# Minibinder variants against a phage tail assembly chaperone

The target is phage tail assembly chaperone G from Mammaliicoccus.

Target sequence: MKRNFIRLVKEVKSNDEVEFATYVTPVFISTDIVFEAADIVAEIESGKSKKTERELYEIMYELIVRIYNNQFTVEELRKGISAPMLQDTFTEQIQFIAAGAMDDERKKQLKEILK

Starting binder: MEEFTEFLKSMNISDIVVVFLAALIIYVLAENNDYDDDEDKKKILKKSKKILKKYAKNYKKRKRKKNQ

In silico complex, binder last:
Amino acid sequence: MKRNFIRLVKEVKSNDEVEFATYVTPVFISTDIVFEAADIVAEIESGKSKKTERELYEIMYELIVRIYNNQFTVEELRKGISAPMLQDTFTEQIQFIAAGAMDDERKKQLKEILK
Amino acid sequence: MEEFTEFLKSMNISDIVVVFLAALIIYVLAENNDYDDDEDKKKILKKSKKILKKYAKNYKKRKRKKNQ
């Protein structure tokens, strides 16, 4: 099955060089997340949810951390994505999951990570 | 995937969360392939697929109106 990756900024050095950490989705993701996800969907779809926009963003961060099997924390994720790249990062993670397809460029990057 | 990217950009955070969760459910259940013996997982899978179809249909309606 397809695996994805995410790059997080760990440090911006004094010479503007950016240090990244790269994480790869695990081979196995537990199905217990399915029930938690279904509960959240039911709440939002009911129209009775009182969740704020900030709480919804936190849910996105928590889901990504769960998909990556806690290889990084929510704090590390929040700090590791620059504000301009946040939407692109979410889009990339969703595209991997929803389409099940990884483009050729991401496949090449994944091969190098998994050496 | 340009169209899928535009689909996501047209949505608020609440809709994005729903789409992501539904897609995640489908991905996890397809990857593990152990839902055949679990009636609750089968129901959740069917609902998740229905939700994604609903959001895709709504996007197509908005795109058609925009083109008119």
């Amino acid at each position: 099955m397809k695996r994805n990756f995410i790059r997080l900024v760990k440090e911006v050095k004094s010479n503007d060089e950016v240090e990244f950490a790269t994480y790869v989705t695990p081979v196995f993701i537990s199905t217990d997340i399915v029930f938690e996800a279904a509960d959240i969907v039911a709440e939002i779809e009911s129209g009775k949810s009182k969740k704020t926009e900030r709480e919804l963003y936190e849910i996105m961060y928590e889901l990504i951390v769960r998909i990556y099997n806690n290889q990084f924390t929510v704090e590390e994720l929040r700090k590791g994505i620059s504000a301009p790249m946040l939407q692109d990062t979410f889009t990339e993670q969703i595209q991997f999951i929803a389409a099940g397809a990884m483009d050729d460029e991401r496949k090449k990057q994944l091969k190098e990570i998994l050496k | 995937m340009e169209e899928f990217t535009e689909f996501l950009k047209s949505m608020n955070i609440s809709d994005i969360v729903v789409v992501f969760l539904a897609a995640l459910i489908i991905y996890v259940l397809a990857e593990n392939n152990d839902y055949d013996d679990d009636e609750d997982k089968k129901k959740i899978l069917k609902k998740s697929k229905k939700i994604l179809k609903k959001y895709a249909k709504n996007y197509k309606k908005r795109k058609r109106k925009k083109n008119q």

All structures and binding changes described here are computational predictions, not experimental observations.

## 1. What does Y27M/I51F do to the starting binder?

Result: Predicted affinity falls. Binder Tyr27, in helix 2, lies against target Phe96 and Ile97 and hydrogen-bonds to the Lys2 backbone, while binder Ile51 grazes target Val41. Methionine lacks tyrosine's ring and hydroxyl, which may matter, but the variant cannot be placed reliably enough to tell.

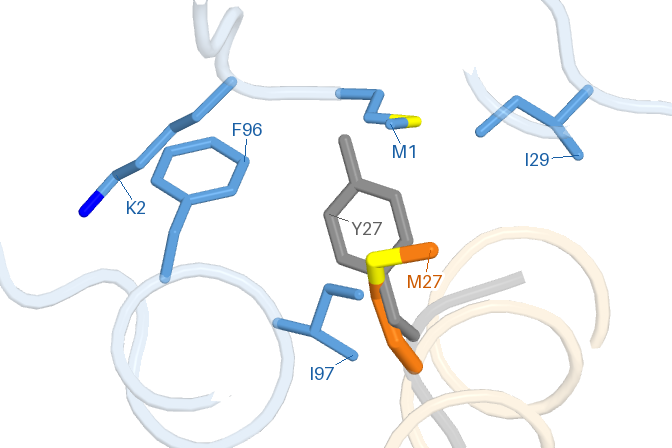
Y27M, with the old side chain gray, the new one orange, and target residues including Lys2, Phe96 and Ile97 blue. Here and below, any dashes link polar atoms that lie close in one sampled model; the discussion ignores those that don't recur across predictions.

## 2. How does A23Y/A30E compare?

Result: It comes out ahead in the prediction and becomes the current lead. In helix 2, binder Tyr23 meets target Ala98 as alanine did, and position 30 has no lasting contact before or after. The contacts do not explain the gain.

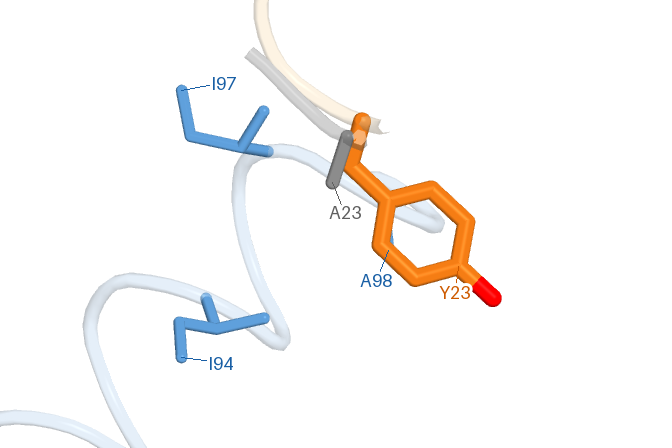
A23Y beside target Ile94, Ile97 and Ala98.

## 3. What follows from V18Y/K41V?

Result: A predicted loss. Binder Tyr18 keeps valine's contact with target Ile44 and hydrogen-bonds to Glu45, but binder Lys54 and Tyr55 lose their salt bridge and hydrogen bond to that glutamate, probably a poor exchange. Binder position 41 still touches target Phe35.

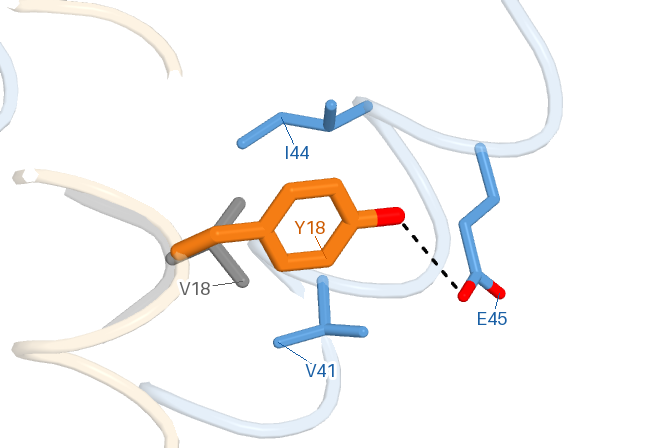
V18Y with target Val41, Ile44 and Glu45.

## 4. How does S14N/L24K fare?

Result: It is a poorer predicted binder. Binder Leu24 touches target Ile33 and Ile67, and lysine keeps only the latter. A charge among these nonpolar side chains is probably costly, even though binder Asn14 settles against target Leu56.

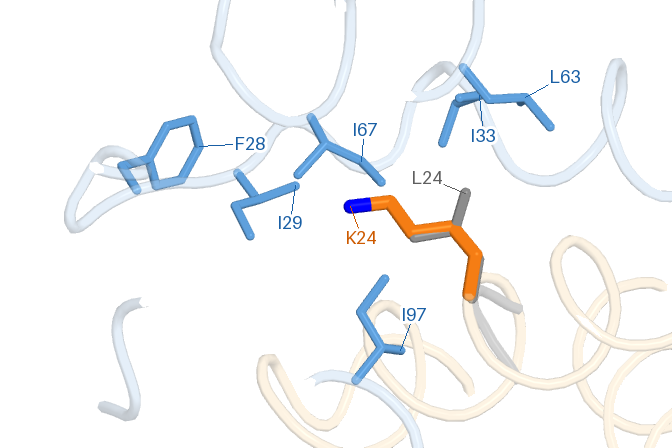
L24K among target Ile33, Leu63, Ile67 and Ile97.

## 5. What is the effect of I13T/L21F?

Result: Predicted affinity is lower. Binder Thr13 gains a hydrogen bond to target Glu53 but loses isoleucine's contact with Phe90. Binder Phe21 keeps leucine's partners and also reaches target Ile59. Lost hydrophobic surface at 13 or crowding at 21 could be responsible.

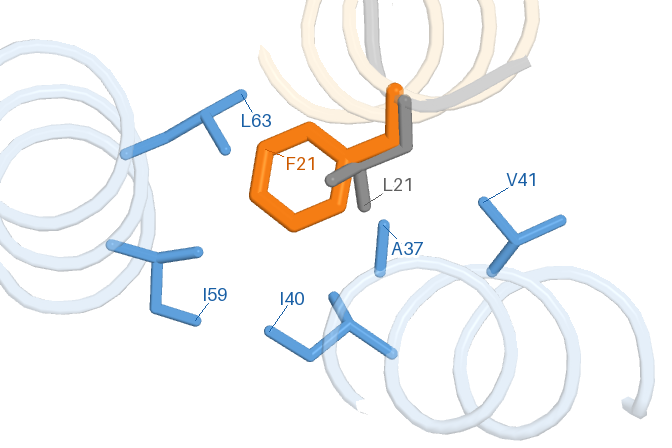
L21F near target Ala37, Ile40, Val41, Ile59 and Leu63.

## 6. Where does F20A/E31T rank?

Result: About level with the current lead in the prediction, so it is not kept. Binder Ala20 retains target Met60 and Ile94 but gives up Leu63, Ile67 and Ile97. Binder Thr31 picks up target Met1, and helix 1 gains contacts, perhaps offsetting the missing ring.

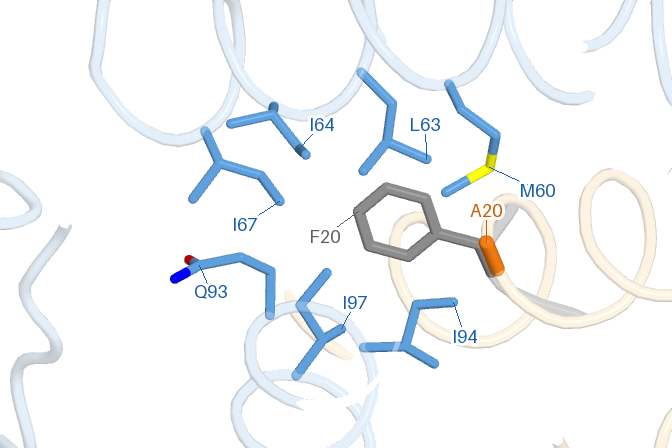
F20A facing target Met60, Leu63, Ile67, Ile94 and Ile97.

## 7. What happens with V18R/I44L?

Result: Predicted affinity falls. Binder Arg18 forms a salt bridge with target Glu45 while binder Lys54 loses its own, so the pairing merely moves. In helix 3, binder Leu44 keeps target Ala38 but loses Val34 and Phe35, suggesting that isoleucine's branching fits better.

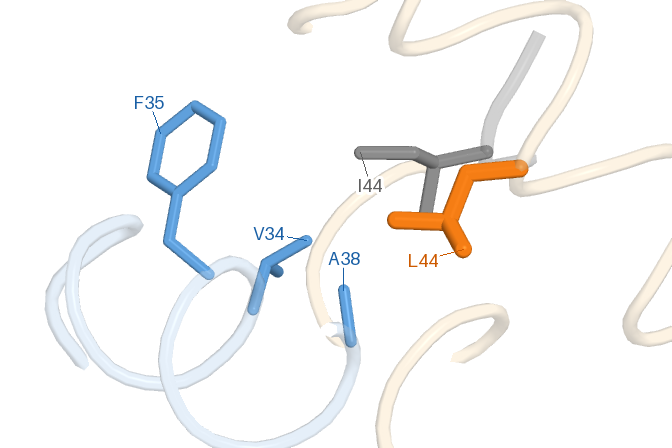
Binder I44L beside target Val34, Phe35 and Ala38.

## 8. How does F20L/L29Y perform?

Result: A large predicted loss. Binder Leu20 no longer reaches target Leu63, Ile67 or Ile97, and binder Tyr29 gives up leucine's contact with target Val34. Alanine at 20 shed the same partners without a net penalty, so those missing contacts alone cannot explain the drop.

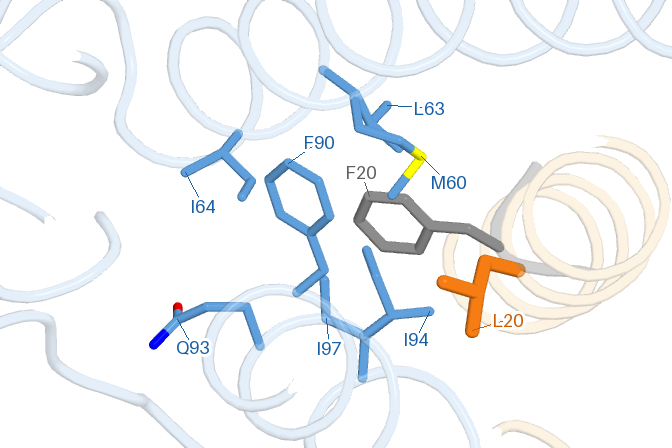
F20L among target Met60, Leu63, Ile94 and Ile97.

## 9. What does F4S/V18W change?

Result: It comes out behind in the prediction. In helix 1, binder Ser4 trades the ring's packing against target Gln95 and Ala98 for a hydrogen bond to Gln95. Binder Trp18 spreads over target Val41, Ile44 and Glu45, and the binder's Lys54 salt bridge disappears again. Either change could hurt.

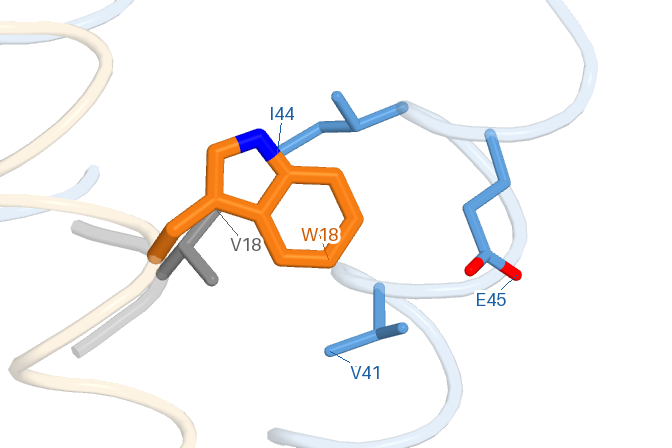
V18W alongside target Val41, Ile44 and Glu45.

## 10. How does K9G/L24F measure up?

Result: Predicted affinity is essentially unchanged, and the current lead stays. Binder Phe24 adds target Ala37 and Leu63 to leucine's partners, while removing binder Lys9 breaks a salt bridge with target Asp88. The effects may cancel, or both may be small.

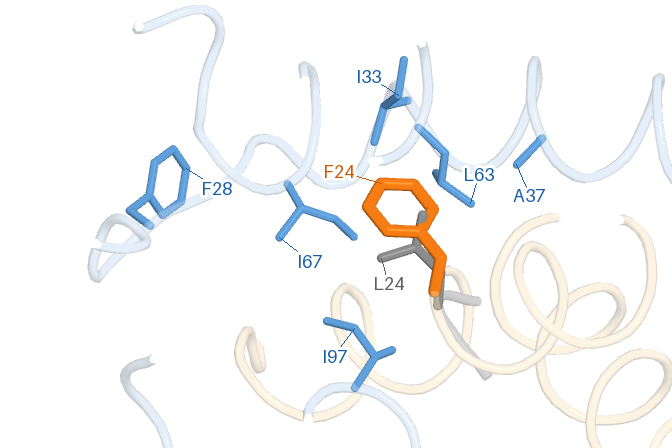
L24F with target Ile33, Ala37, Leu63 and Ile67.

## 11. What comes of I16Q/L21H?

Result: Predicted affinity rises, and both helix 2 replacements join A23Y/A30E in the current lead. Binder Gln16 exchanges isoleucine's contact with target Met60 for a hydrogen bond to Gln87. Binder His21 keeps target Ala37, Ile40 and Leu63 but leaves Val41. The amide's new bond may help, though neither replacement is tested alone.

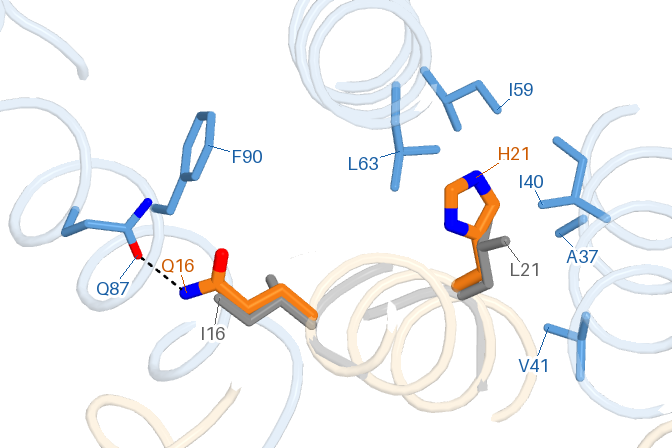
L21H and I16Q with target Ala37, Ile40, Leu63, Gln87 and Phe90.

## 12. How does I25Y/E31I compare?

Result: It is a poorer predicted binder. Binder Tyr25 leaves target Ala38, reaches Val34 and Val41, and hydrogen-bonds to the Ala37 backbone. One turn away, binder His21 loses target Ala37 and Ile40, so the larger ring may displace it. Position 31 remains marginal to the interface.

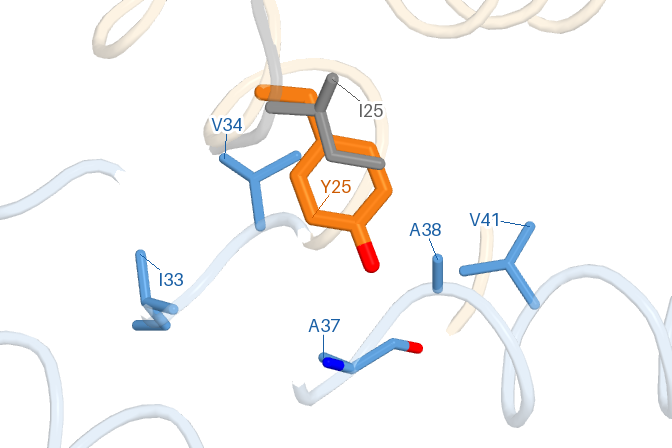
I25Y near target Val34, Ala37, Ala38 and Val41.

## 13. What is the effect of L29S/K41S?

Result: No clear predicted change, so the current lead stands. Binder Ser29 loses leucine's contact with target Val34, and binder Ser41 only brushes target Phe35, where lysine rested. These contacts seem dispensable, although binder Tyr35 may compensate by reaching target Val34.

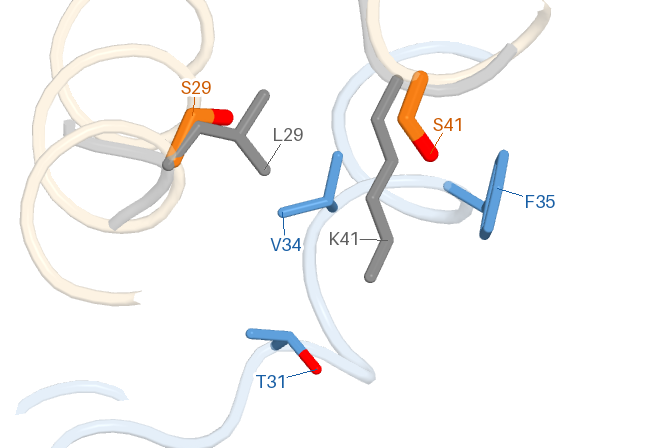
K41S and L29S beside target Thr31, Val34 and Phe35.

## 14. Where does H21L/L29A rank?

Result: Behind the current lead in the prediction. Binder Leu21 regains target Val41, binder Ala29 loses target Val34, and binder Phe20 slips from target Ile64 and Gln93. Since a small serine was tolerated at 29, removing the histidine is the likelier cause.

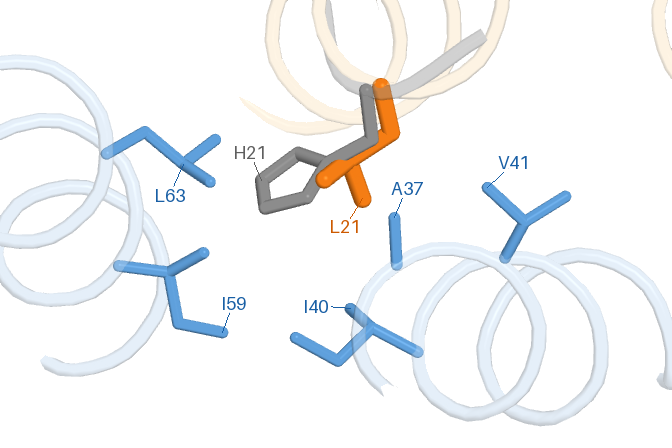
H21L facing target Ala37, Ile40, Val41 and Leu63.

## 15. What happens with H21F/I51S?

Result: Predicted affinity is lower. Binder Phe21 adds target Val41 and Ile59 to histidine's partners. In helix 3, binder Ser51 hydrogen-bonds to target Glu45, which isoleucine simply touched, and binder Tyr55 loses its hold there. That disruption or the bulkier ring may account for the loss.

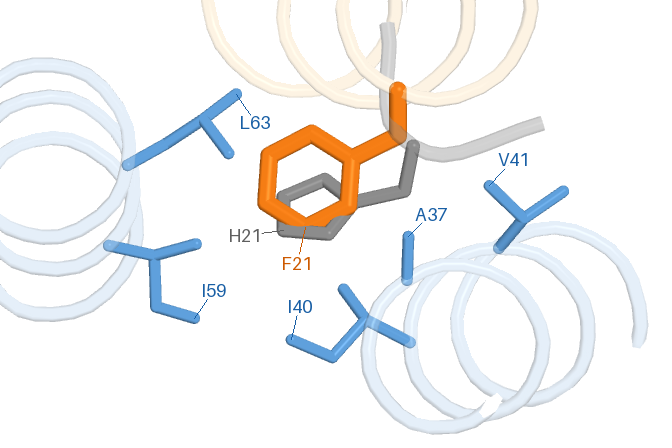
H21F among target Ala37, Ile40, Val41, Ile59 and Leu63.

## 16. How does H21D/E31Y fare?

Result: A predicted loss. Binder Asp21 touches histidine's partners plus target Val41, but these nonpolar neighbours probably offer a carboxylate little in return for the water it sheds. Binder Tyr31 makes no lasting contact, where glutamate grazed target Met1.

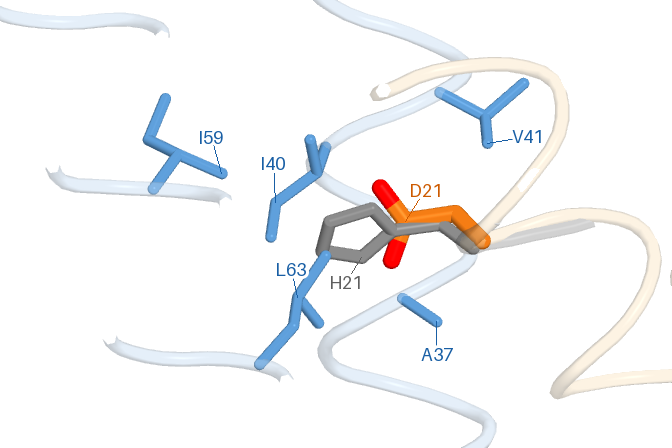
H21D with target Ala37, Ile40, Val41 and Leu63.

## 17. What follows from Y23A/A56Y?

Result: A predicted gain, making this variant the current lead. Binder position 23 returns to alanine and still touches target Ala98, while position 56 has no stable contact before or after. Elsewhere, binder Gln16 reaches target Phe90 and binder Asn32 hydrogen-bonds to the backbone of target Ile29. These shifts may help, but the replacements' own contacts offer no explanation.

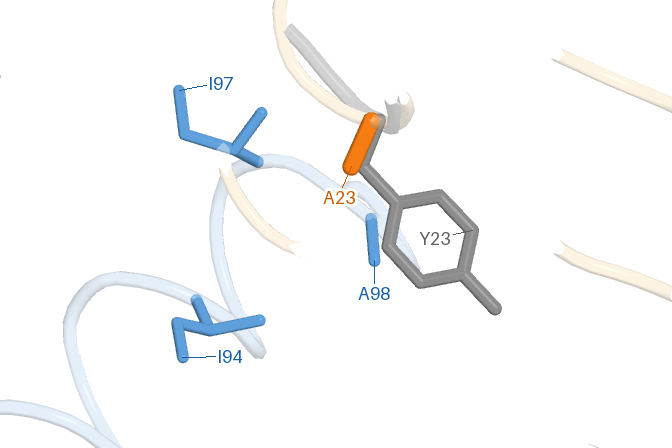
Y23A beside target Ile94, Ile97 and Ala98.

## 18. What does F20W/N32G change?

Result: Predicted affinity falls sharply. Binder Trp20 keeps most of phenylalanine's partners and hydrogen-bonds to the backbone of target Phe90, but loses Ile97. Binder Ile13 and Gln16 both part from target Phe90, suggesting crowding. Binder Gly32 also forfeits asparagine's contact with target Phe28 and its bond to Ile29.

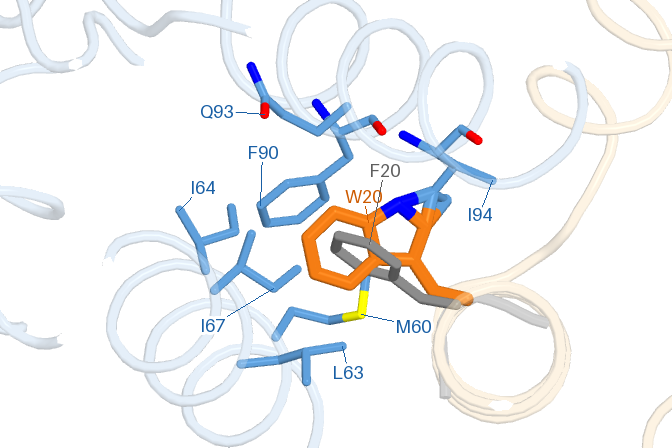
F20W among target Met60, Leu63, Ile64, Phe90 and Ile94.

## 19. How does Q16R/H21D perform?

Result: It is a much poorer predicted binder. Binder Arg16 hydrogen-bonds to target Thr91 instead of Gln87 and loses Met60 and Phe90, while binder Asp21 again puts a charge in nonpolar surroundings. The drop exceeds that of variant 16, hinting that arginine adds its own cost.

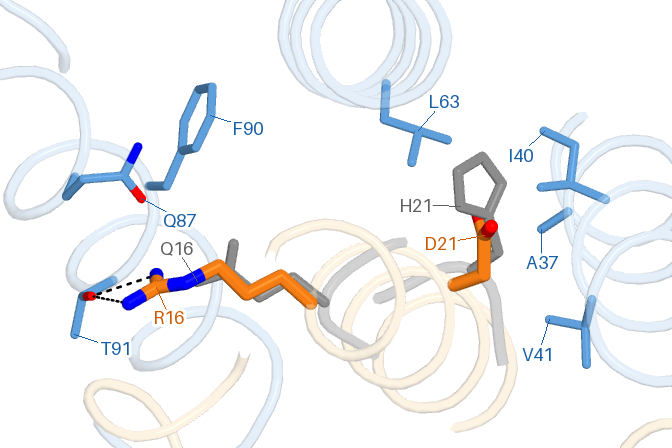
H21D and Q16R with target Ala37, Ile40, Leu63, Gln87 and Thr91.

## Which design ranks highest?

Variant 17, which differs from the start by I16Q/L21H/A30E/A56Y, has far higher predicted affinity than the starting binder and a confidently modelled interface.

Its sequence: MEEFTEFLKSMNISDQVVVFHAALIIYVLEENNDYDDDEDKKKILKKSKKILKKYYKNYKKRKRKKNQ

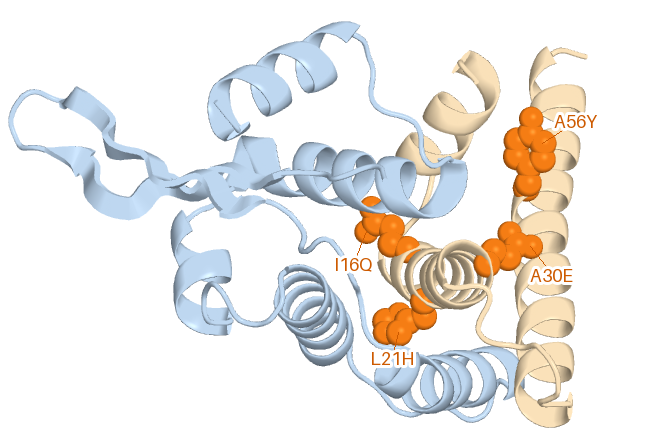
The final complex, with the target pale blue, the binder pale orange and side chains that differ from the start as orange spheres.

## What does this target want from a binder?

The predictions favor a largely hydrophobic helix 2 lying against the target's helices. Binder Ile13, Val17, Phe20, Leu24, Ile25, Tyr27 and Val28 carry this surface, supported by Phe4 and Leu8 in helix 1 and Ile44 in helix 3. Because replacements come in pairs, preferences at single positions are inferences.

On the binder, the favored combination is Gln16, bonding to target Gln87, with His21, even though leucine and phenylalanine at 21 touch more of the target. A compact Val18 appears to leave target Glu45 available to binder Lys54 and Tyr55. Position 24 suits leucine or phenylalanine. Phenylalanine is the safest choice at 20, but size is no simple guide: the alanine variant holds level while the leucine and tryptophan variants fall far behind. Positions 29 and 41 tolerate serine.

The predictions disfavor charges in the nonpolar core, such as binder Asp21 or Lys24, and bulky side chains at 18 or 25 that gain contacts while their neighbours lose them.